The binder, a 65-residue minibinder built from two helices, covers a patch of strands and neighboring loops on 30S ribosomal protein S9 from Bacteria candidate phyla. All structures here are computed, and every gain, loss or tie in binding is a computational judgment, not a measurement.

Target sequence: MSTVGKRKTAVARIRLFQKGKNKITVNEKDYKDYFQTEDMQGKVREPIDKMKITDKFDISILVKGGGLDAQAEATAHGIARALVKLDEEAYRKRLRKEELLTRDSRKKERKKPGLKRARKAPRWSKR

Starting binder: GEEELRPYKAFLAELGRYIERYKEDLAAGDYESEAEARYYRAVIEDVEREYRELEREIEEMERRQ

A model of the two together, with the target as the first chain:
Amino acid sequence: MSTVGKRKTAVARIRLFQKGKNKITVNEKDYKDYFQTEDMQGKVREPIDKMKITDKFDISILVKGGGLDAQAEATAHGIARALVKLDEEAYRKRLRKEELLTRDSRKKERKKPGLKRARKAPRWSKR
Amino acid sequence: GEEELRPYKAFLAELGRYIERYKEDLAAGDYESEAEARYYRAVIEDVEREYRELEREIEEMERRQ
């Protein structure tokens, strides 16, 4: 999952990897080594803490431009956007799986739950 | 300059390491379903595309030097 965050002249390229160990890397350094104040570190973590996700991610960040504080804010912006995109993909994945199960159930209306007669035919091929 | 390029090249190398890790996970069967395996194969393709794009960006920056 890749996004860009911006603040003033600072630009942050964000790459988020699933199945991680909650590692956050900024310009080849751990984020705490790059953003050395608790205030800046807190900005970077804020979007992650707010999502309350149980999955563990690794996040790689490439920042340039502006000062360190602006870079921390650009990073936070980019992470928030990446998490929103990831959440949207999780919804799409879930909807596709549910559509497949629902389609099968609708074809076999008898004993299948959620099924009986759910008749919906949003045929992609018919668009 | 070369200082500007160093983080970019490190980021590129990190993308490569994640690609290899995901491929190893898939080969080891480290997924809960076939749908999950398909999802991670798509993720690998996406990271490989970003790798190629970043590689081109680095080349462009080197030419501006």

The strands present the target's Arg13, Arg15, Phe17, Asp58, Ser60 and Leu62, while Gln18, Lys19, Asn27 and Glu28 lie in loops. Each round makes one replacement in the working design, the best binder so far.

## Round 1: Leu15→Glu

Binder Leu15, in the first helix, rests against the target's Arg15 and Phe17. For the Leu15→Glu variant, we'd expect binding to be much weaker than the working design's. No reliable bound pose emerges. Glutamate could in principle pair with arginine, but it probably serves poorly as nonpolar cover for the phenylalanine ring.

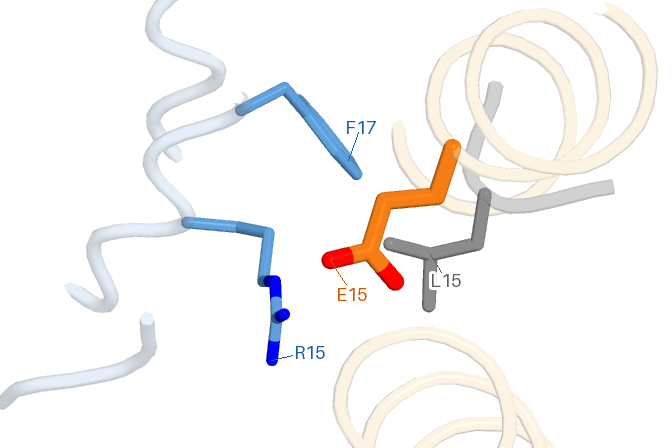
Leu15→Glu laid onto the earlier design's pose, with the old side chain in gray, the new one in orange and the target's Arg15 and Phe17 in blue. The close-ups each come from a single predicted structure, whose polar contacts are dashed; a bond that most other predictions lack is treated as absent in the text.

## Round 2: Phe11→Pro

Phe11, one turn earlier, lies across the target's Arg13, Arg15, Ser60, Ile61 and Leu62. Phe11→Pro likely makes for a far looser binder. Its placement on the target becomes uncertain. Proline removes a broad aromatic surface and also interrupts helical hydrogen bonding, and either could be responsible.

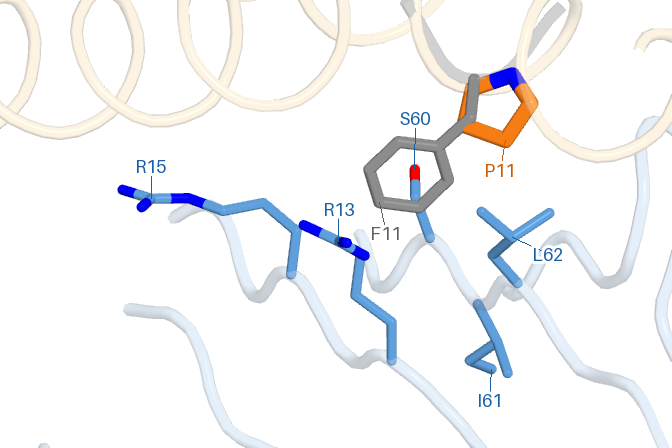
Phe11→Pro laid onto the earlier design's pose, with target Arg13, Arg15, Ser60, Ile61 and Leu62.

## Round 3: Val47→Glu

Val47, in the binder's second helix, only grazes the target's Arg15 and Phe17. The short version for Val47→Glu: likely much worse binding. The complex cannot be modelled with confidence. As at position 15, a charge near Phe17 may intrude on nonpolar packing.

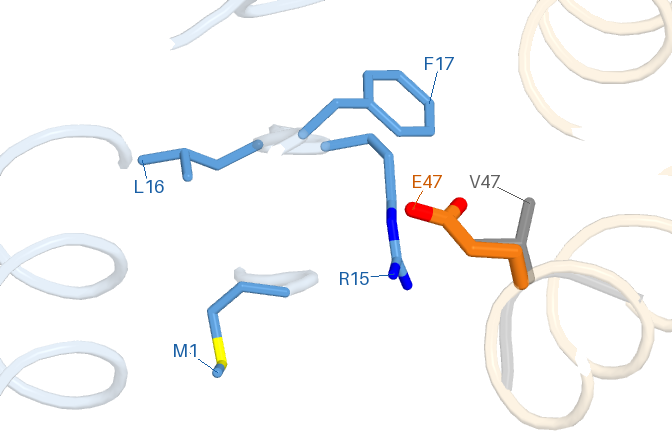
Val47→Glu laid onto the earlier design's pose, with target Met1, Arg15, Leu16 and Phe17.

## Round 4: Glu55→Gln

Glu55, also in the second helix, has no lasting contact with the target. With Glu55→Gln introduced, predicted affinity holds roughly steady. Glutamine stays clear of the target too, which presumably explains why the lost charge matters little. The working design keeps Glu55.

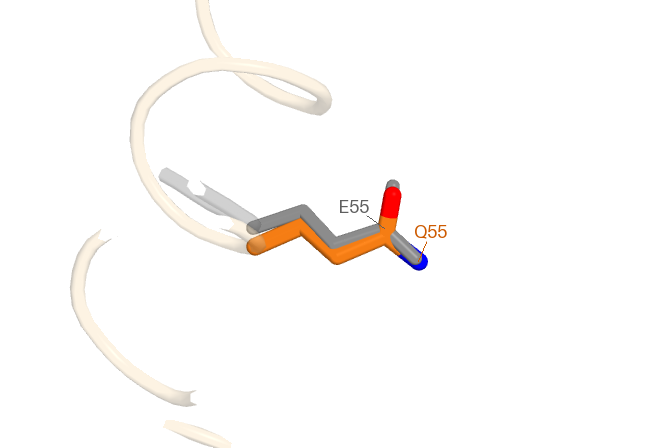
Glu55→Gln, with no target residue near enough to be drawn.

## Round 5: Ala10→Tyr

Ala10, in the first helix, sits against the target's loop residue Glu28. For Ala10→Tyr, we'd expect much stronger binding than the working design's. Tyrosine meets the same glutamate, so no new partner explains the gain, though its ring may cover the surface more fully than a methyl group can. Tyr10 is carried forward.

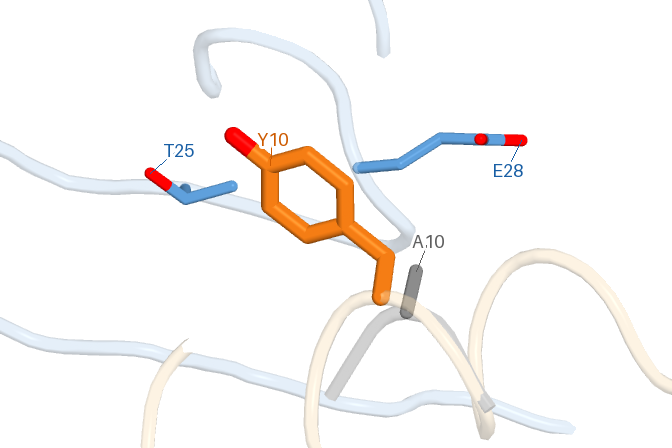
Ala10→Tyr beside target Thr25 and Glu28.

## Round 6: Leu54→Phe

Leu54, in the second helix, brushes the target's Arg13 and Leu62. Leu54→Phe likely loosens binding considerably. Phenylalanine makes fuller contact with both residues, so the contacts alone don't explain the loss. The ring may crowd a spot that binder Phe11 already occupies.

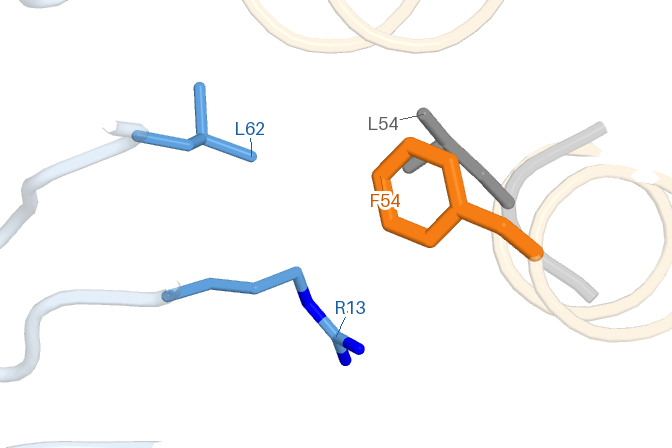
Leu54→Phe beside target Arg13 and Leu62.

## Round 7: Tyr40→Glu

Tyr40, in the second helix, leans on the target's Lys19. In short, Tyr40→Glu likely binds much worse. The variant finds no dependable pose. Although an acid looks like a natural partner for lysine, the ring's support for the lysine's hydrocarbon stem may be worth more.

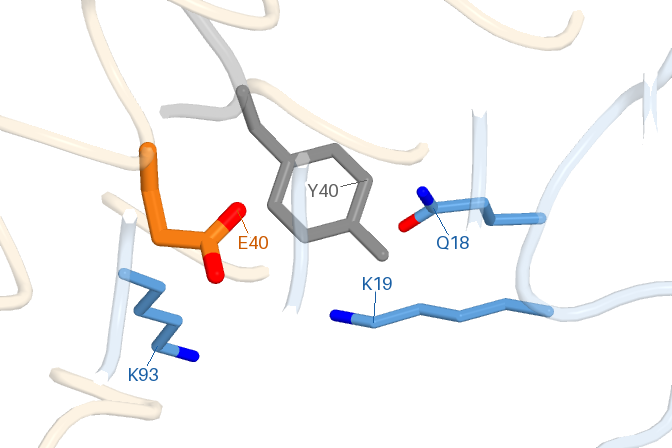
Tyr40→Glu with target Gln18, Lys19 and Lys93.

## Round 8: Glu14→Ile

Glu14, in the first helix, hydrogen-bonds to the target's Ser60. With Glu14→Ile, computed affinity falls sharply. The binder's position is left unresolved. Isoleucine's side chain has neither charge nor hydrogen-bonding ability, a probable handicap at this polar spot.

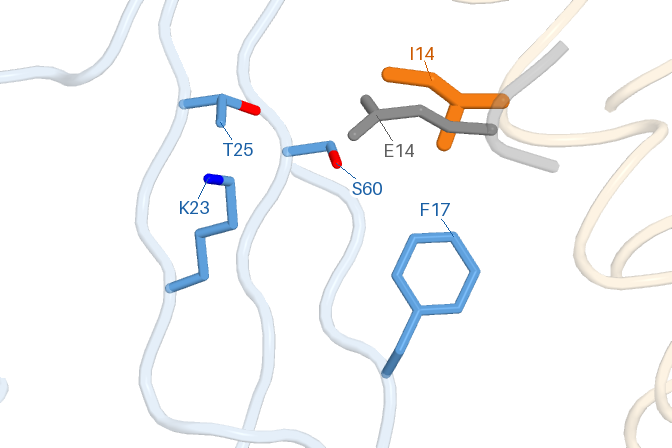
Glu14→Ile with target Phe17, Lys23, Thr25 and Ser60.

## Round 9: Leu15→Ile

This round returns to Leu15 and its contacts with the target's Arg15 and Phe17. We'd expect the Leu15→Ile variant to bind far more weakly than the working design. Isoleucine keeps Phe17 but loses Arg15. Elsewhere, binder Glu50 settles against Arg15, and binder Tyr39 loses its hydrogen bond to target Glu89. Together with round 1, this suggests that the site needs leucine's shape as well as its nonpolar character.

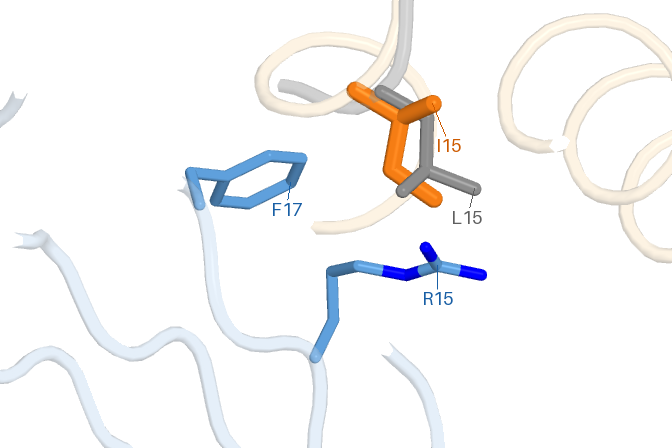
Leu15→Ile beside target Arg15 and Phe17.

## Round 10: Glu14→Ser

Glu14, the binder's hydrogen-bond partner for target Ser60, now becomes a small polar residue. Glu14→Ser likely yields a much looser binder. No convincing complex forms in the model. Since both serine and isoleucine fall short, glutamate's reach and charge probably matter, perhaps because the target's Lys23 is nearby.

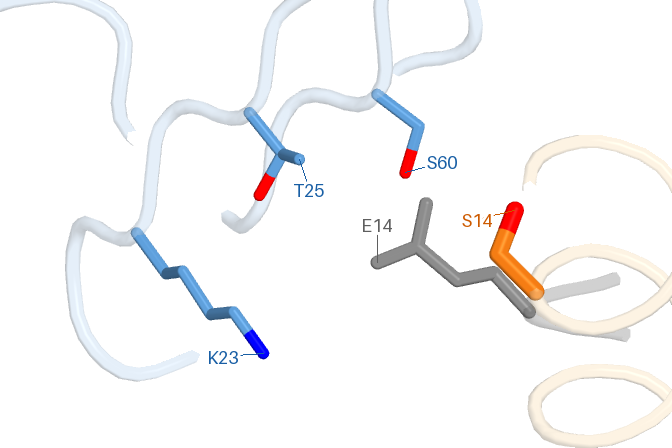
Glu14→Ser with target Lys23, Thr25 and Ser60.

## Round 11: Asp30→Thr

Asp30, in the loop joining the binder's helices, hydrogen-bonds through its backbone to the target's Lys19. The verdict on Asp30→Thr: likely worse binding. Threonine makes no stable target contact, and the binder's Asp25 salt bridge to Lys19 and Tyr39 bond to Glu89 also disappear. New contacts, from binder Arg6 to Glu28 and Val47 to Phe17, apparently don't compensate. Aspartate may help shape the loop that receives the lysine.

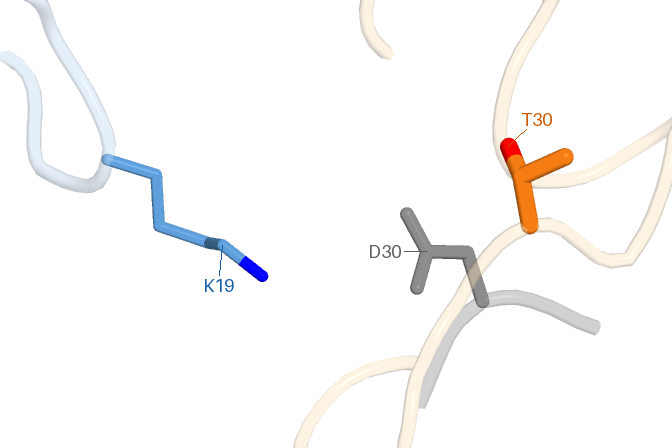
Asp30→Thr beside target Lys19.

## Round 12: Glu57→Asn

Glu57, toward the end of the second helix, forms a salt bridge with the target's Arg13. With Glu57→Asn in place, predicted affinity drops steeply. The binding pose is no longer well defined. Asparagine is shorter and neutral, so it probably cannot hold the arginine, and it is less suited to a helix.

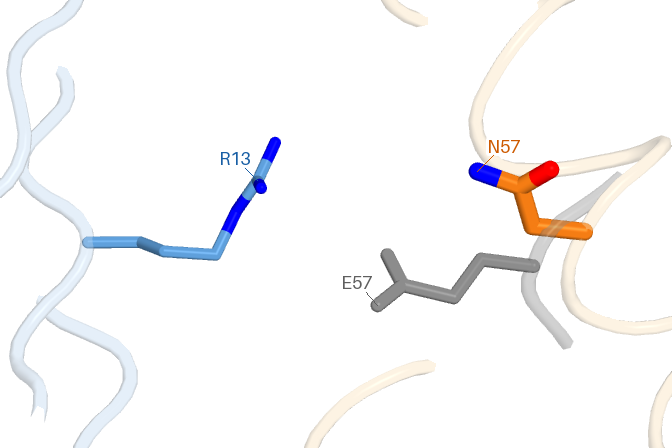
Glu57→Asn with target Arg13.

## Round 13: Glu50→Ile

In the working design, Glu50 of the second helix hydrogen-bonds to the target's Ser2 and forms salt bridges with Arg13 and Arg15. For Glu50→Ile, we'd expect binding to be far weaker. No trustworthy pose remains. A hydrocarbon side chain presumably leaves both arginines short of a countercharge.

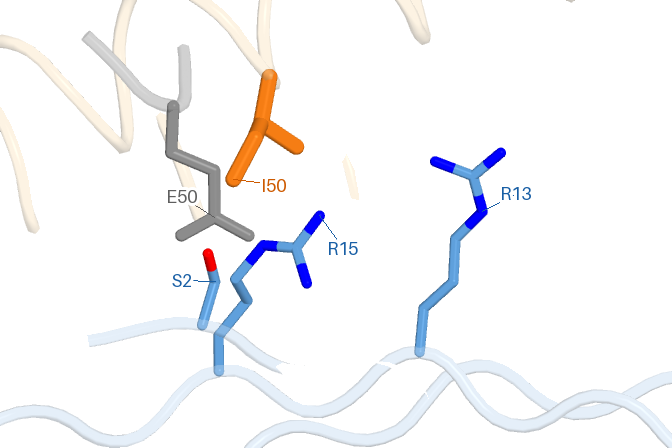
Glu50→Ile with target Ser2, Arg13 and Arg15.

## Round 14: Tyr39→Leu

Tyr39, in the second helix, lies against the target's Gln18 and hydrogen-bonds to both it and Glu89. Tyr39→Leu likely makes the binder much looser. Leucine has no persistent target contact, and binder Asp30 loses its backbone bond to Lys19. Tyrosine's long ring and hydroxyl seem to secure this end of the interface.

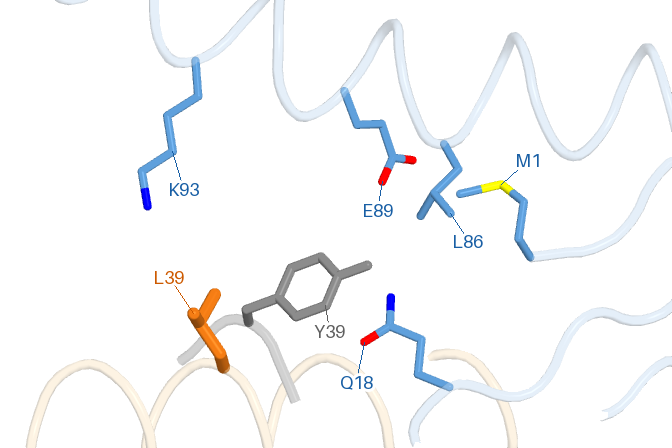
Tyr39→Leu with target Met1, Gln18, Leu86, Glu89 and Lys93.

## Round 15: Tyr40→Asp

Binder Tyr40, which rests on the target's Lys19, is now exchanged for the shorter acid. In brief, Tyr40→Asp likely binds far worse. As with glutamate, the model cannot place the binder confidently. Both results suggest that opposite charge is no substitute for the ring here.

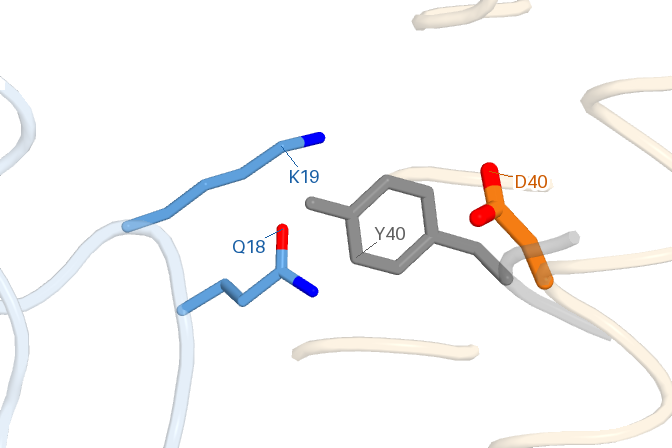
Tyr40→Asp with target Gln18 and Lys19.

## Round 16: Tyr18→His

Tyr18, in the first helix, contacts the target's Phe17 and Asp58 and hydrogen-bonds to the latter. With Tyr18→His introduced, predicted affinity rises. Histidine preserves these interactions, and binder Tyr10 gains contact with target Thr25. Binder Glu14 loses its bond to Ser60, Tyr39 loses its bond to Glu89, and binder Arg17 comes close to the like-charged target Lys23. These mixed changes don't clearly explain the gain, though the smaller ring may fit better beside Asp58. His18 is carried forward.

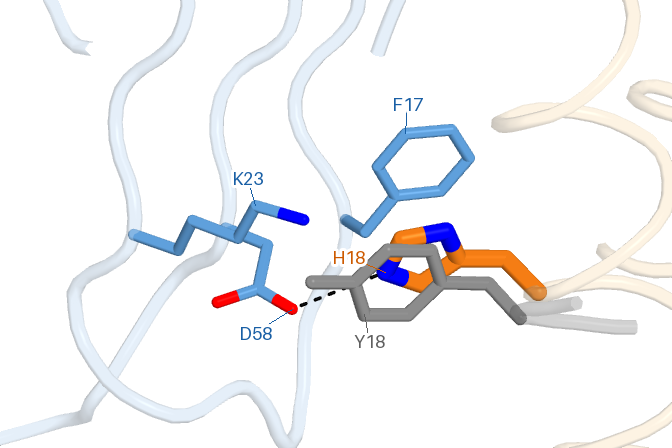
Tyr18→His with target Phe17, Lys23 and Asp58.

## The resulting design

The best design overall is Ala10→Tyr + Tyr18→His. It has a confidently modelled interface and is predicted to bind far better than the starting binder.

Final binder: GEEELRPYKYFLAELGRHIERYKEDLAAGDYESEAEARYYRAVIEDVEREYRELEREIEEMERRQ

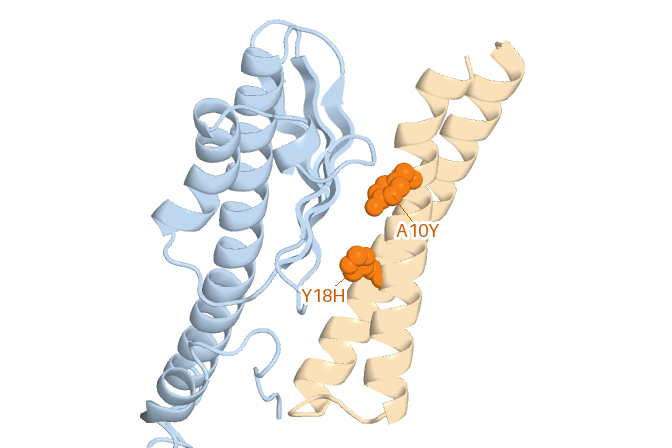
The whole final complex, with the target in pale blue, the binder in pale orange and the side chains that differ from the start as orange spheres.

## What this target wants

The predictions favor a nonpolar center on the target's strands. Binder Phe11 spans Arg13, Arg15 and Leu62, while Leu15 and Val47 cover Arg15 and Phe17. Beside this center, they favor tyrosine at binder position 10, against Thr25 and Glu28, and histidine at 18, against Phe17 and Asp58.

Long acidic side chains are favored around it. In the final model, binder Glu50 pairs with Arg15, Glu57 with Arg13 and Glu14 with Lys23. At the target's Gln18–Lys19 loop, the predictions favor keeping binder Tyr39, Tyr40 and Asp30.

They argue against acids at binder positions 15, 40 and 47, even with positive target residues nearby, and against neutral replacements for the glutamates at 14, 50 and 57. Proline at 11, isoleucine at 15 and a bulkier ring at 54 are also disfavored. Position 55, away from the target, appears to tolerate losing its charge.